How does a small protein hold on to a surface where oily side chains lie among charged and polar ones? DNA gyrase inhibitor posed that problem: covering its prolines and aromatic rings could be favorable, but shielding their polar neighbors from water would carry a cost. Every structure and binding effect described here came from prediction, and none from measurement.

The target sequence was: MIIIDKKNLYLEQLRPFRMAYVRQTGPYGPSNMQTMERLKQWANQKELLKEDAILYGIPQDDPRITMPEHCRYDACIVISDDFNLEQEPGLDISLGKSPSGNYLTITIPHTVEGIQKAWNEMIPQLHLNGYRMDNTKPVIERYCLPLLDQHLCELCIPVTTD

The starting minibinder, 86 residues long, was: SRNFSEETRQLLERALVQFKNFIDDPDAVSAYFAFLFIRPLLSIFEADPEDEDEDFIDLLEEILEDGIITAEEREEIIAALERFLQ

This is the structural model for those sequences.
């Protein structure tokens, strides 16, 4: 199945948004899912998981060149500028800004197969359209709740022209 | 069990970690990380192949063709990487 279609791939200039996040350091994998669940539990308690909520999964480090024990995964939720973080015992919540700049964004099925195929198809599509992956920035999985309710998610790939 | 450079051995070790941590769950990061290693691994073994590498190269090419890492393919990759790192 071909995941990428011209209709579902577009260039996006991401603006930085304020975010609350939980960071896990260690090998990427099951711990990333657990970290996102911890963030979502906290966000739900703070009544942040509204219809317009946006969550980011951000692998900050490239596992091809970073020791597994040093890989950082951030589970993030966009927050308003006036959000005040209260101390939360037992859960390390931090404040930060989302990645910004030029991205190619694709809406895909939120399934293991859809994600795998999207990654396999994305690299050739970048080159055919005159883009290169910007390896100085992390890739992003973005979860807008309306899309997630439709079993969709977004991949955002940082790019430069070359 | 080859005479891989230290850089290549480290890439193989990192790949092994990511394939062992790959889970069949749509938390997007897991699938992405395993897939990141397919082209680098293929490049390494295509550049200087030995006869015993043929099945591994074929496996990686099949994954690139259909875009899917099955549970069986994952286990085969893990076994091969463990063998290379002996």
């Amino acid at each position: 199945m071909i995941i990428i279609d011209k209709k579902n791939l577009y260039l996006e200039q991401l603006r930085p948004f304020r975010m609350a996040y939980v960071r896990q350091t260690g090998p990427y994998g099951p711990s990333n899912m657990q970290t996102m669940e911890r963030l979502k539990q906290w966000a739900n308690q703070k009544e942040l998981l509204k219809e317009d909520a946006i969550l980011y999964g951000i692998p900050q480090d490239d596992p091809r060149i970073t020791m597994p024990e040093h890989c950082r995964y951030d589970a993030c939720i966009v927050i308003s500028d006036d959000f005040n973080l209260e101390q939360e015992p037992g859960l390390d919540i931090s404040l930060g800004k989302s990645p910004s700049g030029n991205y190619l964004t694709i809406t895909i099925p939120h399934t293991v197969e859809g994600i795998q195929k999207a990654w396999n198809e994305m690299i050739p599509q970048l080159h055919l359209n005159g883009y290169r992956m910007d390896n100085t920035k992390p890739v992003i999985e973005r979860y807008c709740l309306p899309l997630l309710d439709q079993h969709l998610c977004e991949l955002c790939i940082p790019v430069t022209t070359d | 069990s080859r005479n891989f450079s230290e850089e290549t051995r480290q890439l193989l070790e990192r790949a092994l970690v990511q394939f062992k941590n790959f889970i069949d769950d749509p938390d997007a990061v897991s699938a992405y990380f395993a897939f990141l290693f397919i082209r680098p691994l293929l490049s390494i073994f295509e550049a200087d192949p030995e006869d015993e590498d043929e099945d591994f190269i074929d496996l990686l090419e099949e994954i690139l063709e259909d875009g899917i890492i099955t549970a069986e393919e994952r286990e085969e990759i893990i076994a091969a990487l463990e063998r290379f790192l002996q």

In the starting model, the binder's first helix lay against target P27, P30, P63 and R64. Its second helix reached from target Y28 and P59 across to W119 and V139, while its third helix and a following loop met target Q116 and N120. Each mutant was made from, and compared with, the best design so far, called the working design.

## Mutant 1

F37K/L64I/G67A was predicted to bind far worse. Binder F37 had rested against target P63 and R64, the backbone of L64 had hydrogen-bonded to target N120, and G67 had skimmed the same target helix. The mutant could not be placed reliably. Lysine beside an arginine may have been repelled, but the other edits could also have contributed.

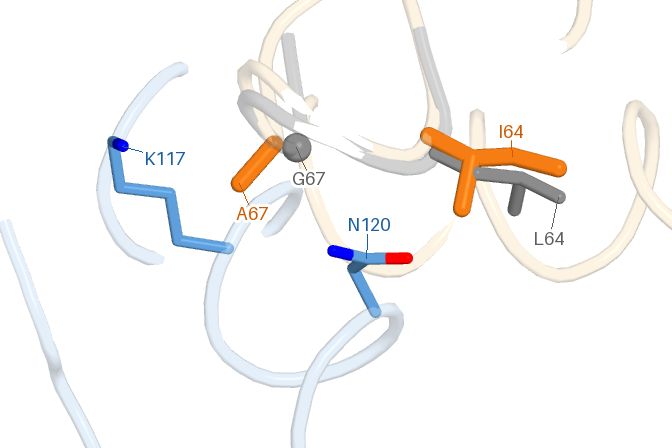
G67A and L64I overlaid on the earlier pose near target K117 and N120, with old side chains gray, new ones orange and target residues blue. The close-ups each come from a single predicted structure, whose polar contacts are dashed; the discussion ignores those that don't recur across predictions.

## Mutant 2

V17T/Y32F/L36F underperformed badly in silico. Binder V17 had contacted target P27 and P68, Y32 had met target W119 and V139, and L36 had leaned on target P63 and R64. The edits added a hydroxyl, removed another and enlarged a side chain, and without a dependable pose their effects could not be separated.

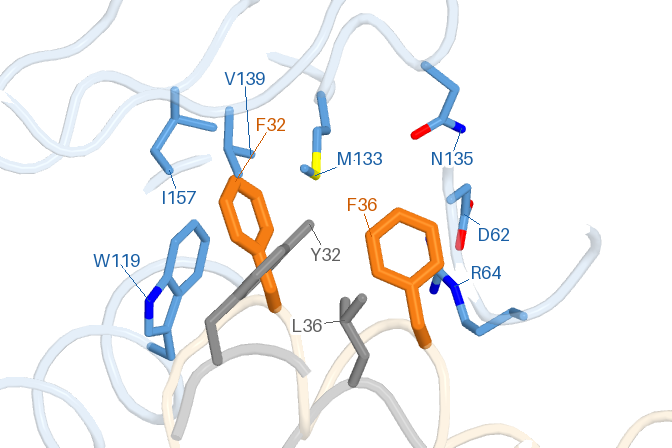
Y32F and L36F overlaid on the earlier pose, with target R64, W119, M133 and V139.

## Mutant 3

With F33Q/P40D, predicted binding was much worse. In the second helix, F33 had nestled among target Y28, P59 and P63, while P40 had grazed target R64. Both side chains became polar, but no trustworthy complex emerged to explain the loss.

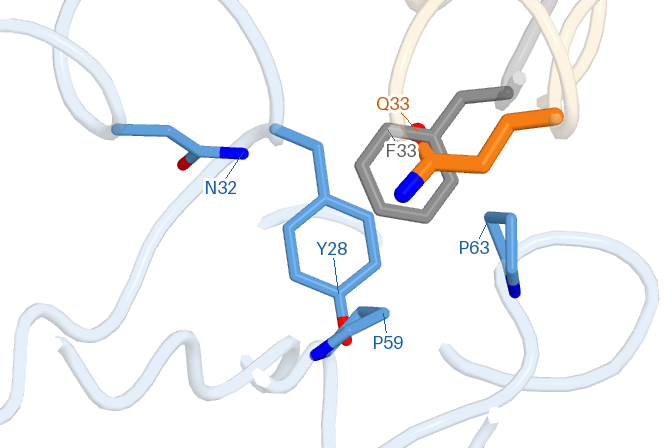
F33Q overlaid on the earlier pose, with target Y28, N32, P59 and P63.

## Mutant 4

The loop edits I23V/D27Q underperformed in silico. Binder I23 had reached target P30, whereas valine, one carbon smaller, made no lasting contact. Q27 preserved the contact with target M33, but binder P26 lost target T111. A looser fit of the loop was a plausible cause.

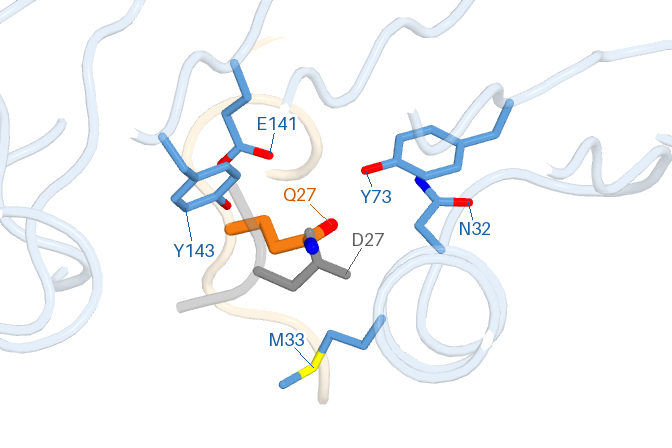
D27Q beside target N32, M33, Y73, E141 and Y143.

## Mutant 5

Q18K/N21H, in the first helix, was predicted to bind far worse. Binder Q18 had lain against target P63, and N21 against target P30. Proline offers a lysine's charge no partner, which may have mattered, although the mutant's position was too uncertain to tell.

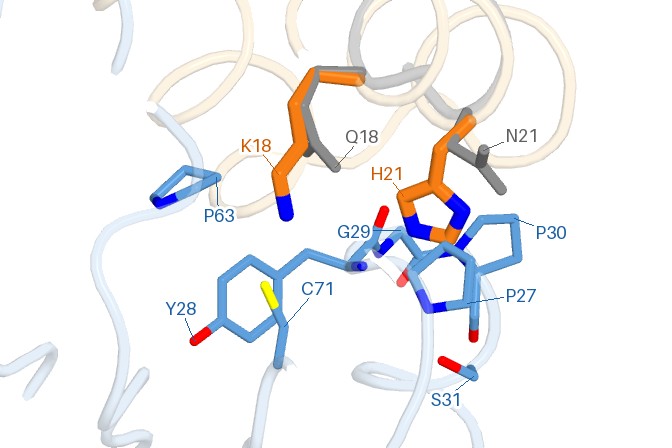
Q18K and N21H overlaid on the earlier pose, with target P27, Y28, P30 and P63.

## Mutant 6

For D27K/R39I, the computed loss in binding was large. Binder D27 had touched target M33, and R39 had brushed target N120 and P124. One charge was reversed and another removed, and no convincing pose remained to show which mattered.

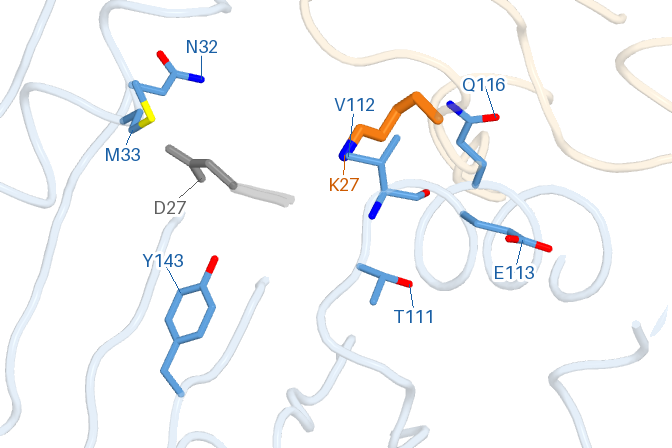
D27K overlaid on the earlier pose near target N32, M33, V112 and Y143.

## Mutant 7

F22A/D25S fell far short of the working design in silico. Binder position 22 lost its faint contact with target Q116, and S25 scarcely reached target M33. The binder shifted, and its first helix lost contacts with target P30, P63 and I65. The larger loop side chains may have helped position that helix.

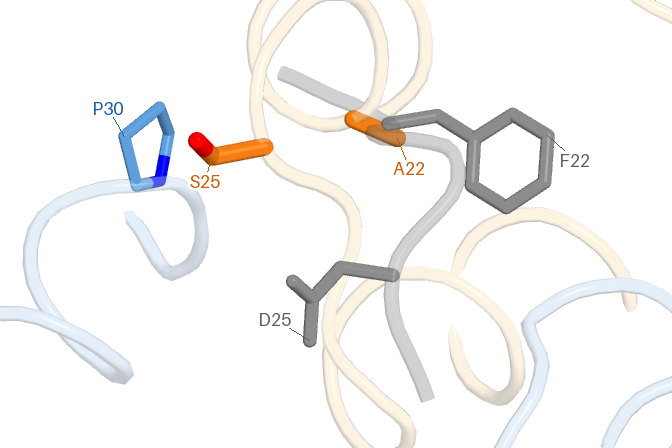
D25S and F22A near target P30, with the old binder overlaid on the new pose.

## Mutant 8

I23G/Y32V/I44L was predicted to bind much worse. Glycine gave up target P30, while V32 lost target W119 and V139 and only skimmed L155. Binder position 44 had no stable target contact before or after. The pose moved, perhaps because so much nonpolar surface had been removed.

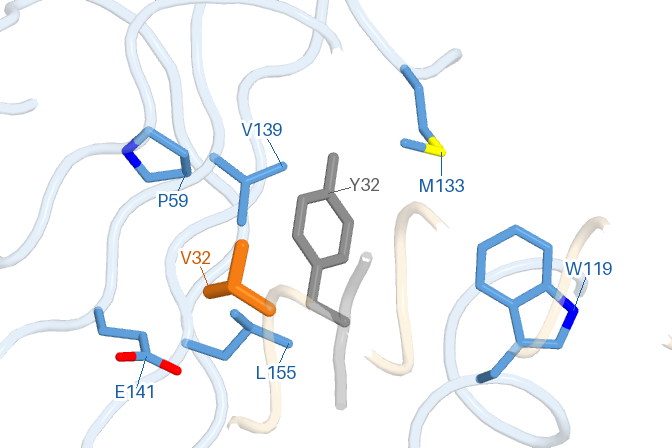
Y32V among target W119, M133, V139 and L155.

## Mutant 9

Q18F/Y32F outperformed the starting design in silico. F18 kept the contact with target P63, now offering an aromatic face to the proline ring. F32 retained target W119 and V139 and added M133, suggesting that this oily patch suited a ring without a hydroxyl.

Elsewhere, binder D24 gained a hydrogen bond to target Q116, P26 lost its backbone bond to target H110, and L36 exchanged target P63 for I123. Neither edit was tested alone, and Y32F had also appeared in mutant 2, so the credit belonged to the pair. Both were carried forward in the new working design.

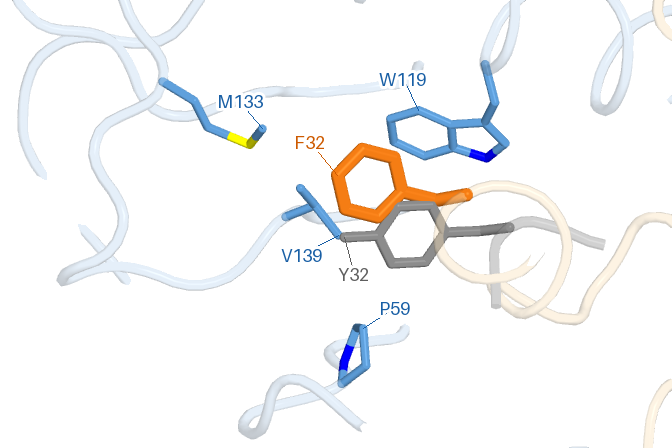
Y32F with target P59, W119, M133 and V139.

## Mutant 10

R14S/P26H underperformed the new working design by a wide margin in silico. Binder R14 had hydrogen-bonded to the backbone of target R64 and lain along R64 to T66, a stretch that serine seemed too short to cover. Binder P26 had fitted against target H110 to V112, whereas histidine only brushed V112 and M33.

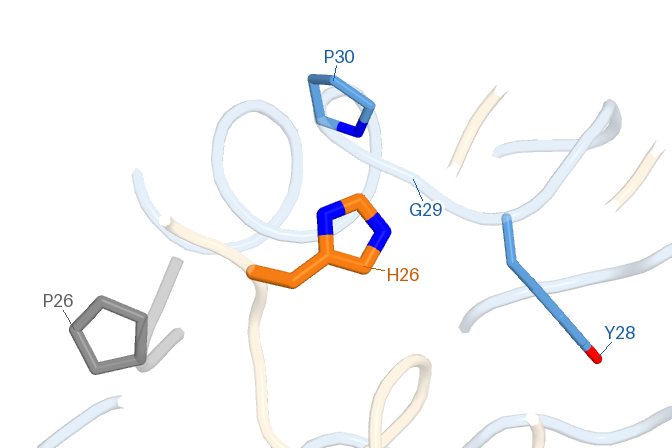
P26H near target Y28, G29 and P30, with the old binder overlaid on the new pose.

## Mutant 11

Predicted binding for L11F/F18W/P26A was far worse. F11 still met target R64, and W18 touched target Y28 as well as P63. A26, however, hardly reached target V112, binder D24 lost its bond to target Q116, and binder D27 approached the like-charged target E141. Disruption of the loop may have outweighed anything the larger rings offered.

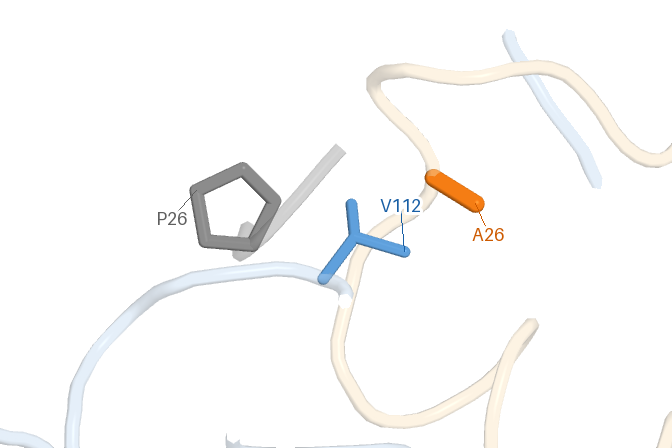
P26A beside target V112, with the old binder overlaid on the new pose.

## Mutant 12

D25M/V29I/L36D was predicted to bind much worse. M25 stayed against target M33, but I29 kept only target P59, losing Y73 and E141. D36 formed a salt bridge with target R64 while giving up a backbone hydrogen bond to it and the contact with target I123. The new charge pair apparently could not compensate for the accompanying changes.

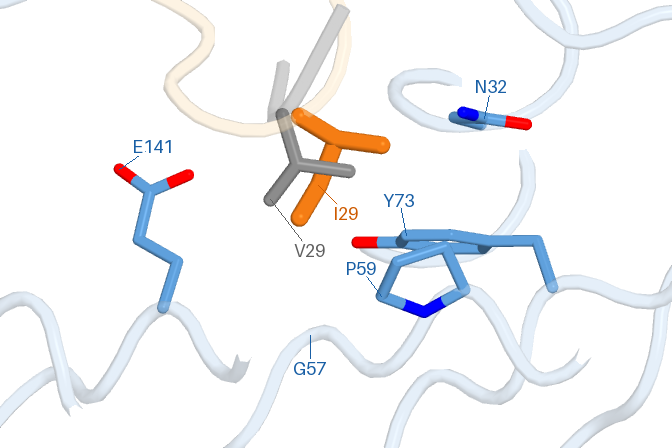
V29I among target N32, G57, P59, Y73 and E141.

## Mutant 13

N21V/L36A underperformed in silico. Binder position 21 remained at the fringe, near target P27 and P30. A36 kept its backbone bond to target R64 but no longer reached I123, and binder F18 lost target P63. Leucine's longer nonpolar reach probably helped, though it was not tested separately.

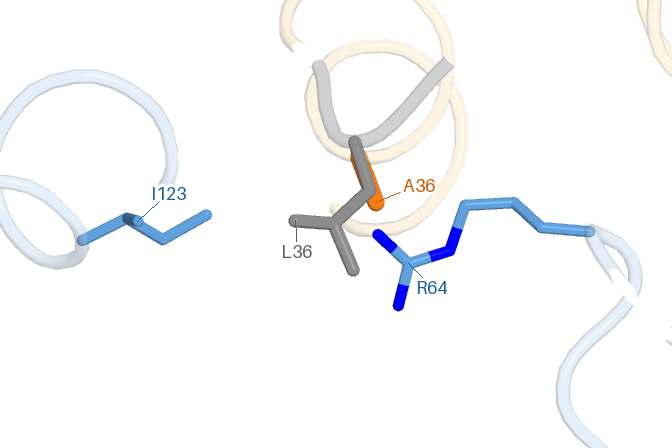
L36A with target R64 and I123.

## Mutant 14

With N21A/D27H/F37M, the binder was predicted to bind far worse. A21 stayed peripheral, and M37 preserved the contacts with target P63 and R64. The clearest change was at binder D27, whose hydrogen bond to target H110 and backbone bond to Y143 vanished with histidine. That made D27H a suspect, without clearing the others.

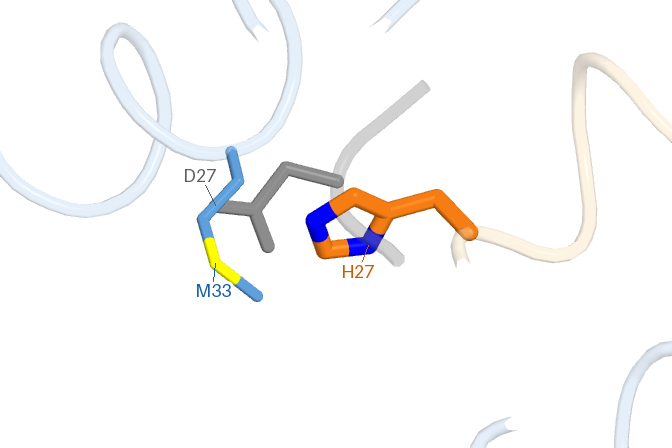
D27H near target M33, with the old binder overlaid on the new pose.

## Mutant 15

A31V/R39Q left predicted binding about unchanged. V31 reached target I115 in addition to Q116, but Q39 lost the arginine's hydrogen bonds to target N120 and most of its contact with I123. Gains and losses may have cancelled, and the edits were not kept.

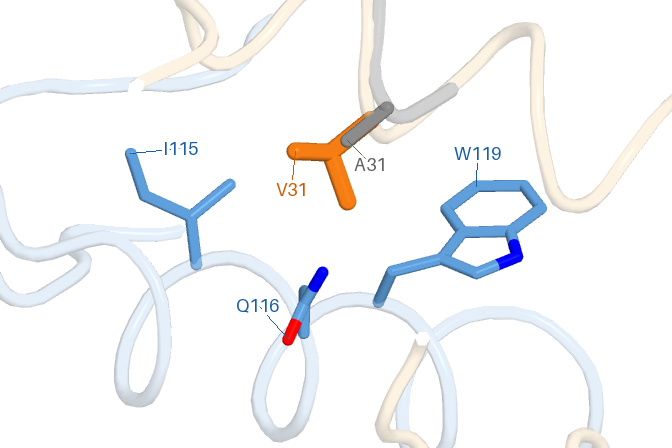
A31V beside target I115, Q116 and W119.

## Mutant 16

A31L/F33Q/P40D was predicted to bind better. Binder position 31 exchanged target Q116 for I115, a nonpolar match for leucine. Q33 kept target P59 and P63 while releasing Y28 and D62. D40 made a salt bridge with target R64, which proline had only grazed. The backbone of binder A28 also gained a hydrogen bond to target E141, although binder D24 lost its bond to target Q116.

F33Q/P40D had fared very poorly in mutant 3. Here it came with both A31L and the inherited Q18F/Y32F, so the reversal pointed to context without singling out leucine. This mutant became the working design.

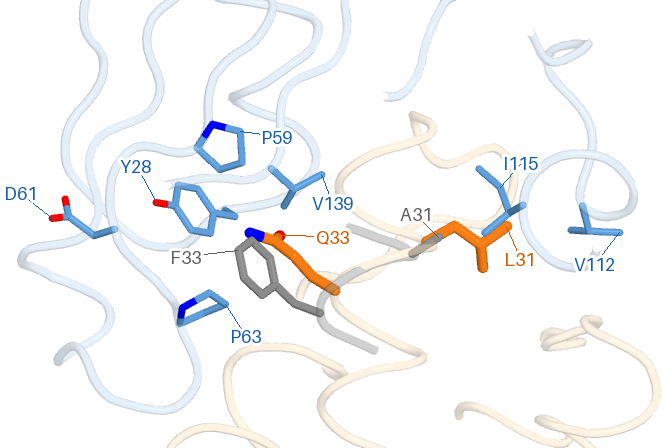
F33Q and A31L with target Y28, P59, P63 and I115.

## What the target favored

The best design overall was mutant 16, carrying Q18F/A31L/Y32F/F33Q/P40D. It outperformed the start in silico, and its interface was modelled with confidence.

Its sequence was: SRNFSEETRQLLERALVFFKNFIDDPDAVSLFQAFLFIRDLLSIFEADPEDEDEDFIDLLEEILEDGIITAEEREEIIAALERFLQ

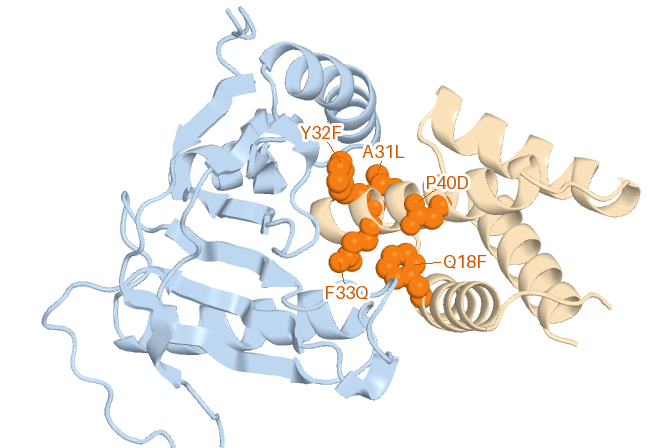
The whole final complex, with the target pale blue, the binder pale orange and side chains that differ from the start as orange spheres.

The predictions favored a largely nonpolar second helix at the center of the interface. That meant leucine at binder position 31 against target I115, phenylalanine at 32 among target W119, M133, V139, L155 and I157, and binder F35 and L36 against target W119. The compact binder V29 sat beside target P59 and bonded through its backbone to E141.

Around target P63 and R64, they favored mixed chemistry from the binder: rings at 18 and 37, a long hydrogen-bond donor at 14, and an acid at 40. Glutamine at 33 and that acid succeeded only alongside the other retained edits.

They argued against shrinking binder positions 14, 23, 32 or 36, putting lysine at 18 or 37, and disturbing the loop from 22 to 27, where every mutant tried underperformed. Because all edits came in groups, these were warnings about combinations. Overall, the predictions favored adding a charge pair while keeping the nonpolar contacts beside it, rather than trading one for the other.